Side-chain edits in a minibinder against RelE

The target is RelE, the toxin of a bacterial addiction module. The site is a mostly helical surface formed by the early part of its chain, with a hydrophobic patch bordered by polar and charged residues.

Target sequence: MNDALREIKPAIFVGSSQKDLRAFPSAVRSEIGQSLFEAQLGEHPRNAKPLKGLGGVLEIRDNFDGDTYRAVYTVRFEGVLYVLHAFQKKSTSGIATPQRHMDLIRQRLRDAEAIHKATKGD

The starting binder, a helical design of 69 residues: VTLEQVLEKFGGTIALMAEELSEQAAREFLEIFRTSGSSREAGRRIKALYRRFWKLSEVVDAEEARRNQ

Modelled complex:
Amino acid sequence: MNDALREIKPAIFVGSSQKDLRAFPSAVRSEIGQSLFEAQLGEHPRNAKPLKGLGGVLEIRDNFDGDTYRAVYTVRFEGVLYVLHAFQKKSTSGIATPQRHMDLIRQRLRDAEAIHKATKGD
Amino acid sequence: VTLEQVLEKFGGTIALMAEELSEQAAREFLEIFRTSGSSREAGRRIKALYRRFWKLSEVVDAEEARRNQ
Repeated sequence: MNDALREIKPAIFVGSSQKDLRAFPSAVRSEIGQSLFEAQLGEHPRNAKPLKGLGGVLEIRDNFDGDTYRAVYTVRFEGVLYVLHAFQKKSTSGIATPQRHMDLIRQRLRDAEAIHKATKGD
Repeated sequence: VTLEQVLEKFGGTIALMAEELSEQAAREFLEIFRTSGSSREAGRRIKALYRRFWKLSEVVDAEEARRNQ
């Protein structure tokens, strides 16, 4: 087995997060995809910031055509990157993540934990 | 190193690209892991390849959008 490949974190997309990301404009998918790849290597993407109140959860932000696109992932679970949520935020909104998105992120953290235990509990 | 192992790590992020590029990207990632002598070398080469494939993906998507007008 190649040790380099073994050291790279797989990316697991929780719920509809991959489908939602695939619906973003191509330039946004390119930027977010590159940032997620950097996270898979164990690096901290320049456009990722910790999400307040959730340890080990980060939000990638990309501005495109007057709107902000967000992708939320976690490295809380050893050896795996979980992509939890992706959404568009209109430029007229405040900077805070709306409560409904925070609620979904918390639910998908629980979903990611369940997936992780099932994978690790073999 | 197998294609299945590469897809286990990168399949989800590769799938964000234009669909017709997914298989080629995976095969080129596989070649990088088969020919790199260290994880640092592999990581550097994969970042360069990923950026190149994303540029191609944007071109393919733009052509597809133009055809659908």

All structures and effects on binding described here are computed rather than measured. Each variant is made from the template, the best design up to that point, and compared with it.

1. What does A15L do in the binder's first helix? Ala15 only grazes the target's Gln18 and Arg22. The edit brings a large predicted loss, and the starting design remains the template. The variant cannot be placed reliably on the target, so there are no new contacts to read. A branched, hydrophobic side chain may be a poor match for this polar edge.

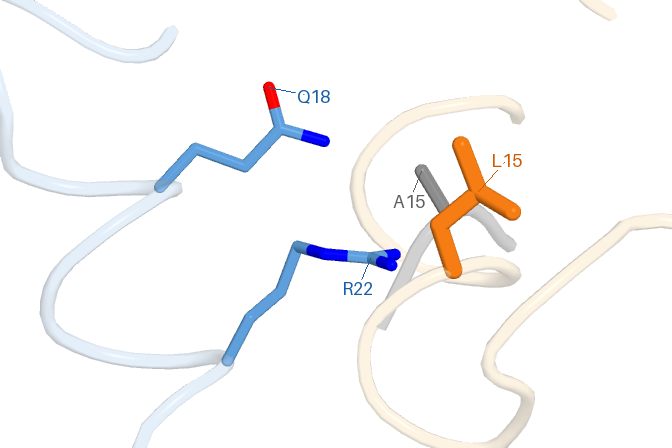
A15L is shown with the old side chain in gray, the new one in orange and the target's Gln18 and Arg22 in blue. Only one of the repeated predictions is pictured each time, with dashes for its possible hydrogen bonds; only those that persist from model to model count as bonds in the text.

2. How does F10H, an exchange of one ring for another, fare? Phe10, in the binder's first helix, rests against the target's Ile8, Phe37 and Gln40. The modelled interaction gets much weaker, so phenylalanine stays. No dependable bound arrangement emerges. Histidine is smaller and more polar, and probably covers this largely hydrophobic surface poorly.

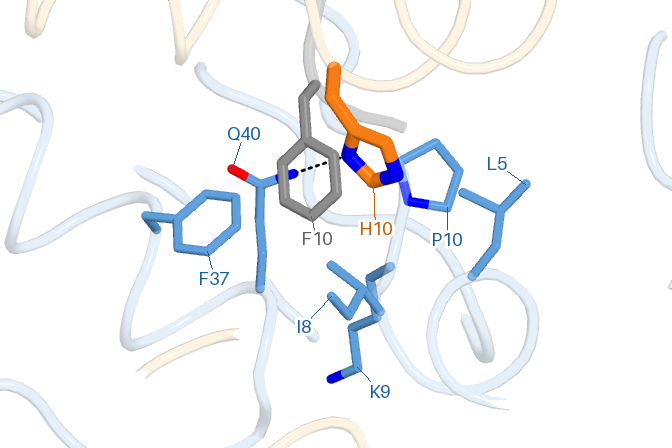
F10H is shown among target residues including Ile8, Phe37 and Gln40.

3. What about the same exchange in the second helix, F33H? The binder's Phe33 lies against the target's Ala4, Leu5 and Ile8, and its backbone hydrogen bonds to the target's Asn2. This variant falls far behind in the prediction and is set aside. Its position on the target is uncertain, but a likely cost is burying polar ring nitrogens against side chains that offer them no hydrogen bond.

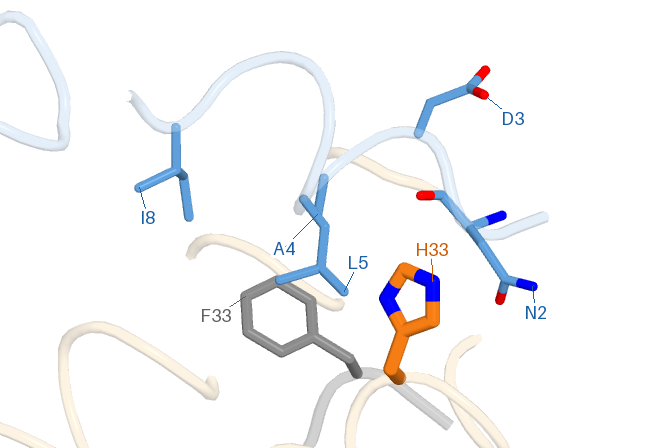
F33H appears beside the target's Asn2, Asp3, Ala4, Leu5 and Ile8.

4. What happens when G43K adds a side chain in the third helix? The binder's Gly43 makes only glancing contact with the target's Leu41. The result is a large predicted gain, and this variant becomes the template. Lys43 forms a salt bridge with the target's Glu7, lies along Leu41 and hydrogen bonds to that residue's backbone. Lysine plausibly suits the spot because its hydrocarbon stem can cover a leucine while its charged tip reaches an acid. Contacts shift elsewhere too: the binder's Val1 and Gln5 settle against the target's Leu5, while the binder's Trp54 loses its packing with the target's Arg29 and Ser30.

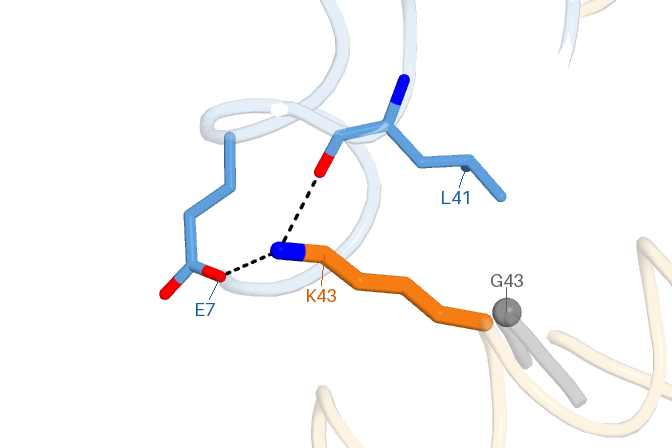
G43K is drawn with the target's Glu7 and Leu41.

5. What comes of shortening a third-helix side chain with R51S? The binder's Arg51 just brushes the target's Gln34. Predicted binding is much weaker, and arginine is kept. Serine brushes the same residue, so the local contacts do not explain the result. Farther away, the backbone hydrogen bond between the binder's Lys9 and the target's Ala11 disappears, though that need not be the cause.

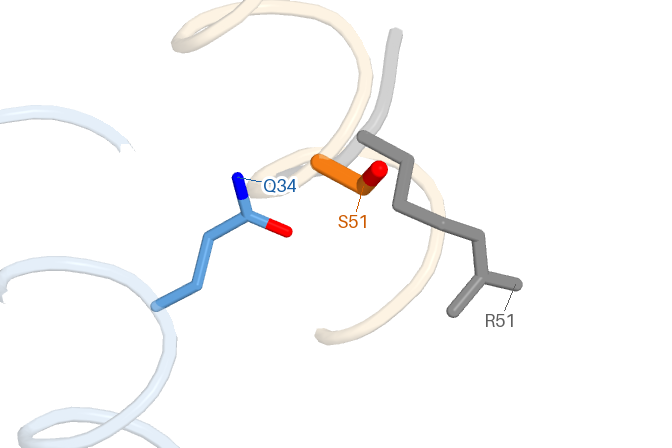
R51S is shown next to the target's Gln34.

6. How does the tip of the binder's chain respond to V1H? In this template, Val1 leans on the target's Leu5. The variant underperforms in silico and is not carried forward. His1 still meets Leu5, but the binder's Gln5 no longer does, and the binder's Phe10 loses contact with the target's Gln40. The larger ring may unsettle the way the start of the first helix sits.

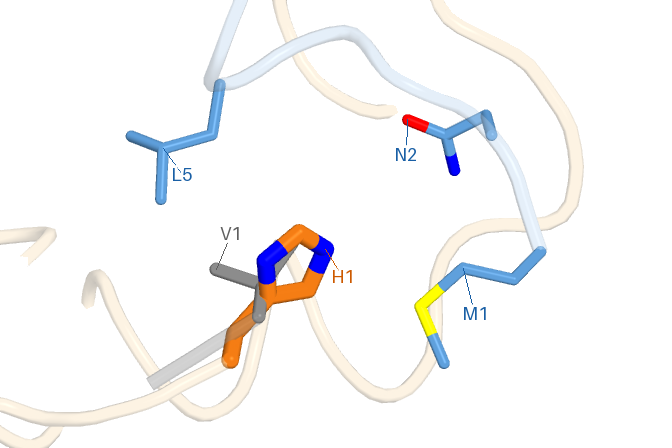
V1H appears with the target's Met1, Asn2 and Leu5.

7. What does a larger ring do in F33W? The binder's Phe33 covers the target's Ala4, Leu5 and Ile8. There is a large predicted loss, so the template keeps phenylalanine. Trp33 retains those partners and also reaches the target's Met1, while the binder's Lys9 loses its hydrogen bond to the backbone of the target's Leu5. The extra bulk may displace neighbouring parts of the interface, at a cost that the added contact does not repay.

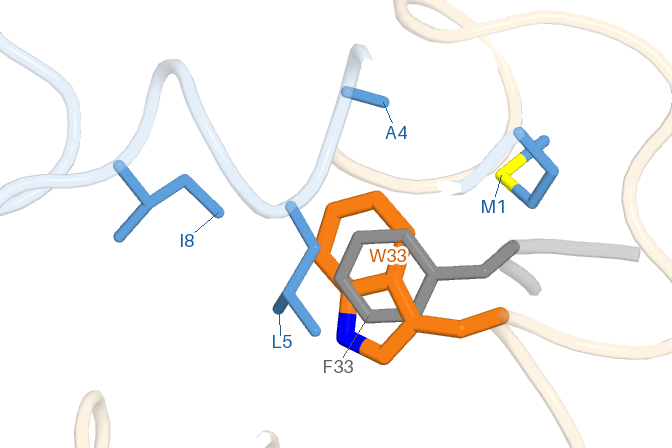
F33W is drawn against the target's Met1, Ala4, Leu5 and Ile8.

8. What is the effect of S38Y, in the loop before the third helix? The binder's Ser38 lies at the limit of contact with the target's Met1. The modelled interaction becomes far weaker, and serine stays. Tyr38 finds no consistent partner on the target. The contacts offer no clear explanation, although the loop may have trouble accommodating a bulky ring.

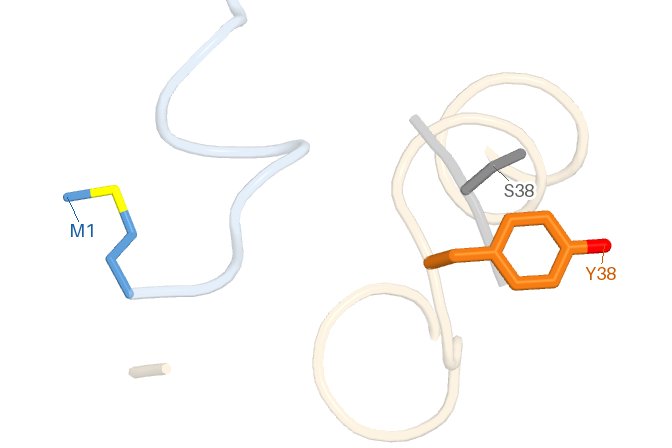
S38Y is shown with the target's Met1.

9. How does T13W play out in the first helix? The binder's Thr13 sits against the target's Gly33, Leu36 and Phe37 and hydrogen bonds to its Gln40. The variant comes out far behind in the prediction and is dropped. Trp13 keeps a hydrogen bond to Gln40 and still meets Gly33 and Leu36, but trades Phe37 for the target's Phe13. The neighbouring binder residues Phe10 and Leu16 change contacts as well, suggesting that the helix has to shift to fit so large a side chain.

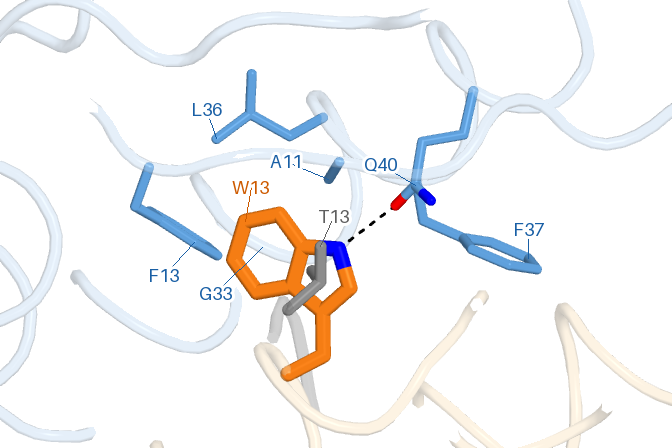
T13W appears among target residues including Phe13, Gly33, Leu36, Phe37 and Gln40.

10. What follows when W54M replaces a rigid ring with a flexible chain? In this template, the binder's Trp54, in the third helix, makes a backbone hydrogen bond to the target's Ser30. Predicted binding is stronger, and the variant becomes the template, now carrying G43K and W54M. Met54 nestles against Ser30. Elsewhere, the binder's Phe10 reaches the target's Leu41, the binder's Lys47 meets the target's Glu38, and the backbone of the binder's Met17 hydrogen bonds to the target's Arg22. The slimmer side chain may let the surfaces settle together. The bond between the binder's Lys9 and the target's Ala11 is lost here too, so its absence alone is unlikely to explain the earlier losses.

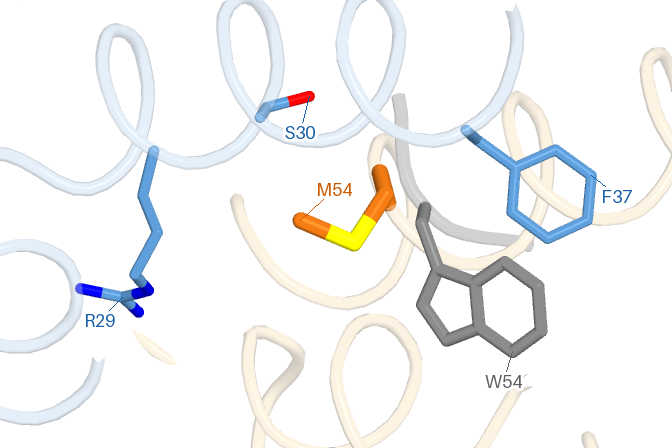
W54M is drawn with the target's Arg29, Ser30 and Phe37.

11. What does S36M do in the loop after the second helix? The binder's Ser36 has no regular contact with the target. The prediction is essentially unchanged, and so the template stands. Met36 skims the target's Asn2, and a salt bridge appears between the binder's Lys55 and the target's Glu31. Both may be too peripheral to add much.

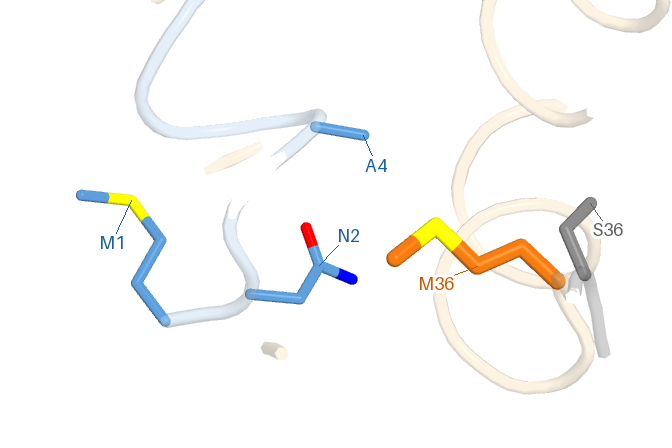
S36M is shown near the target's Met1, Asn2 and Ala4.

12. How does E58Y fare toward the end of the third helix? The binder's Glu58 lies across the target's Ser26, Ala27 and Ser30, hydrogen bonding to Ser30. The edit gives a predicted loss, and glutamate is retained. Tyr58 still touches Ser26 and Ala27 but gives up both the packing and the hydrogen bond at Ser30. A carboxylate probably complements this small polar patch better than a large ring does.

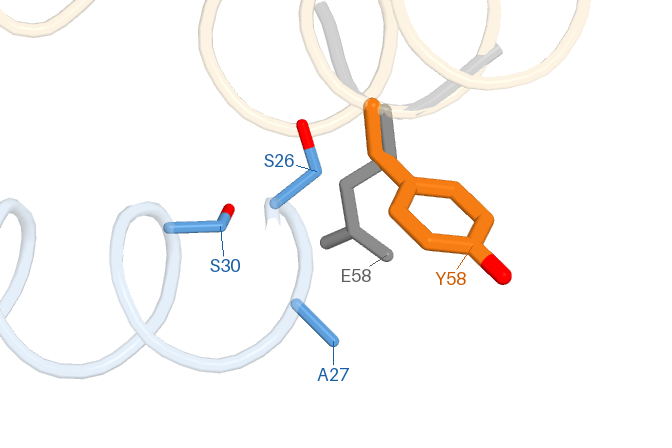
E58Y appears beside the target's Ser26, Ala27 and Ser30.

13. What does the extra methyl group of S39T bring? Ser39, at the start of the binder's third helix, touches the target's Ala4 and hydrogen bonds to its Glu7. The variant runs about level with the template in silico and is not adopted. Thr39 keeps the Ala4 contact without the hydrogen bond, while the binder's Lys43 gains one to the backbone of the target's Leu41. These changes may offset each other, or the serine's bond may contribute little.

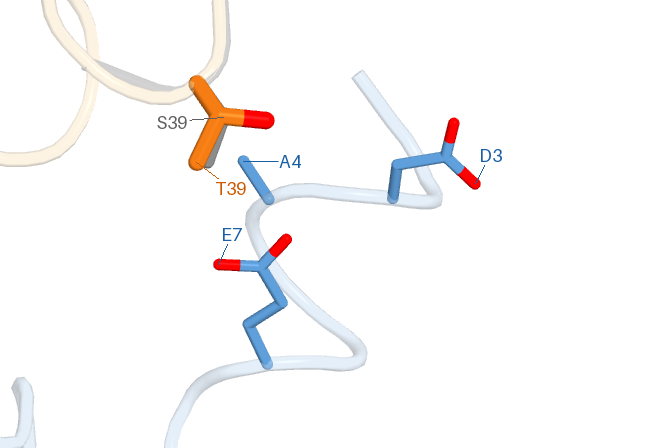
S39T is drawn with the target's Asp3, Ala4 and Glu7.

14. And what of adding a hydroxyl with F33Y? The binder's Phe33 still rests on the target's Ala4, Leu5 and Ile8. Predicted binding is about the same, and phenylalanine stays. Tyr33 holds Ala4 and Leu5 but not Ile8, which the binder's Lys43 now touches. Set beside histidine and tryptophan, each tried on an earlier template, this suggests that the position prefers a single six-membered ring.

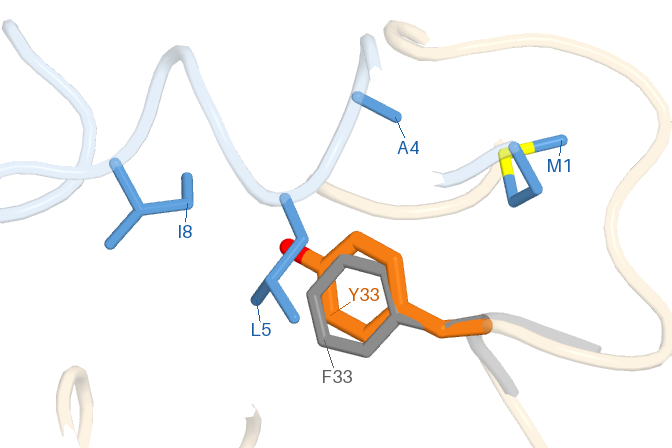
F33Y is shown against the target's Met1, Ala4, Leu5 and Ile8.

15. What happens when A15G removes a side chain? The binder's Ala15 now hydrogen bonds through its backbone to the target's Arg22. The modelled interaction holds roughly steady, leaving the template as it is. Gly15 makes the same bond, which needs no side chain, so the alanine's methyl group appears to matter little.

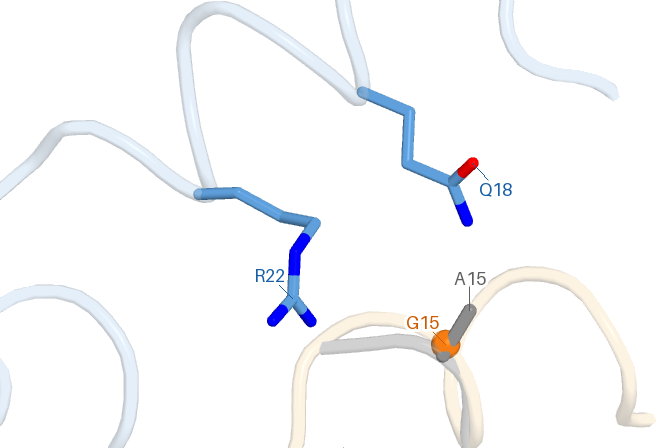
A15G appears with the target's Gln18 and Arg22.

16. How does S22A affect the design? Ser22, in the binder's second helix, has no settled partner on the target. There is neither a clear predicted gain nor a loss, and the edit is left out. Ala22 also stays clear of the target, which probably explains the tie, although the binder's Leu16 picks up packing against the target's Arg29.

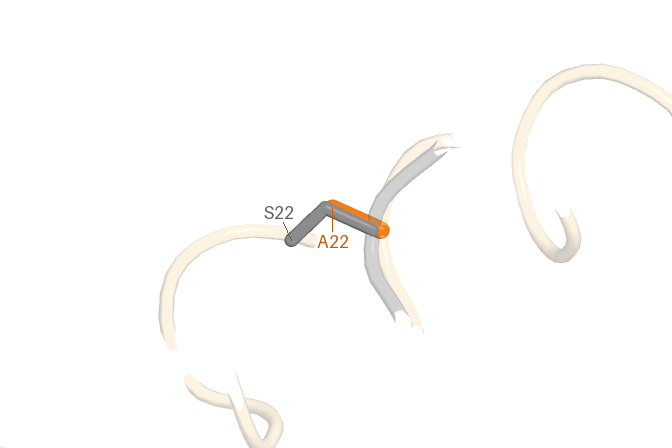
S22A is shown with no target residue close enough to be drawn.

17. What does a negative charge do in A15E? The binder's Ala15 meets the target through its backbone hydrogen bond to Arg22. The variant comes out about even in the prediction, so alanine remains. Glu15 preserves that bond but forms no salt bridge with the arginine. Since glutamate is tolerated, size alone seems unlikely to explain the loss with A15L, though that edit was made on a different template.

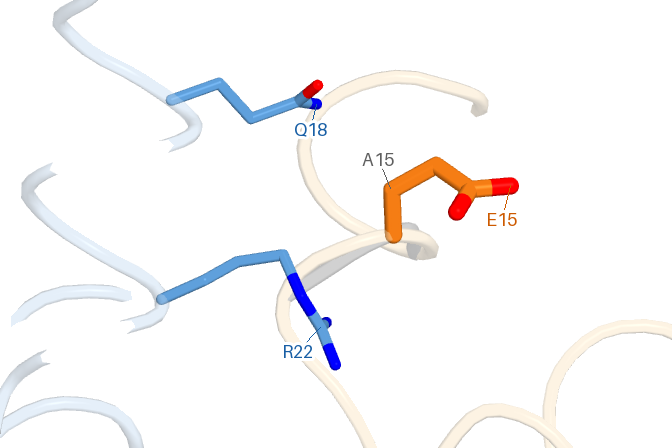
A15E is drawn beside the target's Gln18 and Arg22.

18. What comes of G37L in the loop between the second and third helices? The binder's Gly37 makes no lasting contact with the target. Performance in silico is much the same, and the template is kept. Leu37 only brushes the target's Met1, probably burying too little surface to matter. Elsewhere, the binder's Ser39 gains a hydrogen bond to the backbone of the target's Ala4, and the binder's Phe10 parts from the target's Leu41.

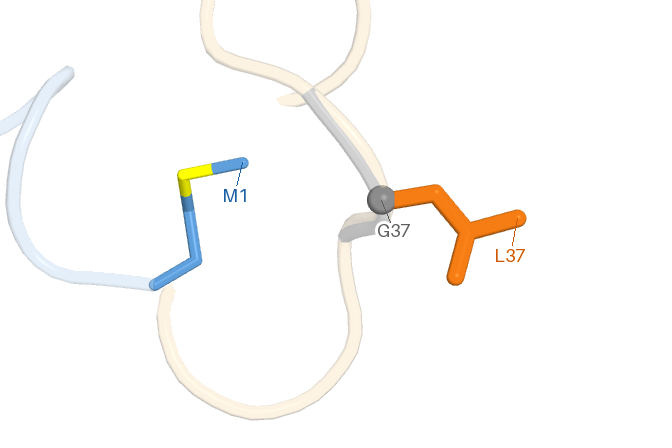
G37L appears near the target's Met1.

19. How does V1T, a polar side chain of similar shape, compare? In this template, the binder's Val1 scarcely reaches the target's Asn2 and Leu5. Predicted binding hardly moves, and valine stays. Thr1 has the same faint contacts, consistent with a loosely engaged position that accepts a residue of like size. The backbone hydrogen bonds from the binder's Ala15 and Met17 to the target's Arg22 drop out at no evident cost.

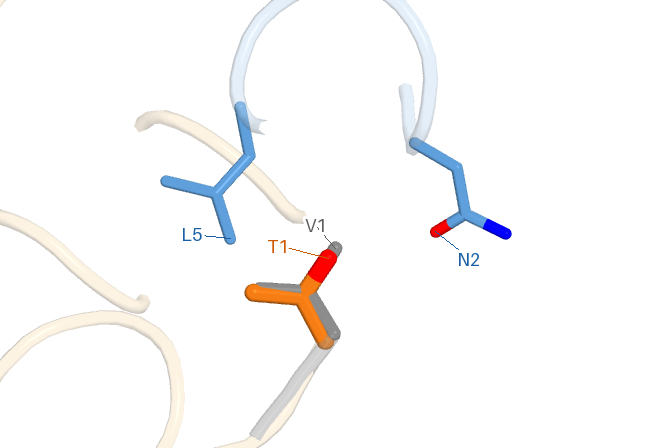
V1T is shown with the target's Asn2 and Leu5.

The best design overall is variant 10, which carries G43K and W54M. It far outperforms the starting design in silico, and its interface is predicted with confidence.

Its sequence: VTLEQVLEKFGGTIALMAEELSEQAAREFLEIFRTSGSSREAKRRIKALYRRFMKLSEVVDAEEARRNQ

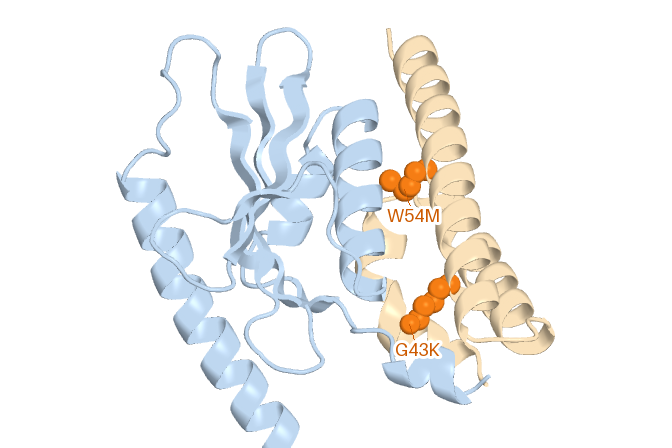
The whole final complex is shown with the target in pale blue, the binder in pale orange and the side chains changed by G43K and W54M as orange spheres.

What, then, does this target want from a binder? The predictions favor moderately sized aromatic rings over its hydrophobic patch. The binder's Phe10 covers the target's Ile8, Phe37 and Leu41, and the binder's Phe33 covers the target's Ala4, Leu5 and Ile8, with tyrosine an acceptable alternative at position 33. The binder's Phe29, Ile46 and Tyr50 also gather around the target's Phe37, though no variant tests them.

Around that patch, the predictions favor lysine at binder position 43 to pair with the target's Glu7, a compact threonine at 13 by the target's Gln40, and arginine over serine at 51 by the target's Gln34. Facing the target's Ser30, they favor a flexible methionine at binder position 54 and a hydrogen-bonding glutamate at 58. The modelled interface also has untested salt bridges from the binder's Lys47 and Asp61 to the target's Glu43 and Arg29, respectively, and hydrogen bonds from the binder's Lys9 to the target's backbone.

On the binder, the predictions argue against histidine at 1, 10 or 33, tryptophan at 13 or 33, tyrosine at 38 or 58, and leucine at 15. The edits tried at the outlying positions 22, 36 and 37 make little difference. Overall, they favor side chains that match the space and polarity of the facing surface over those that simply add bulk.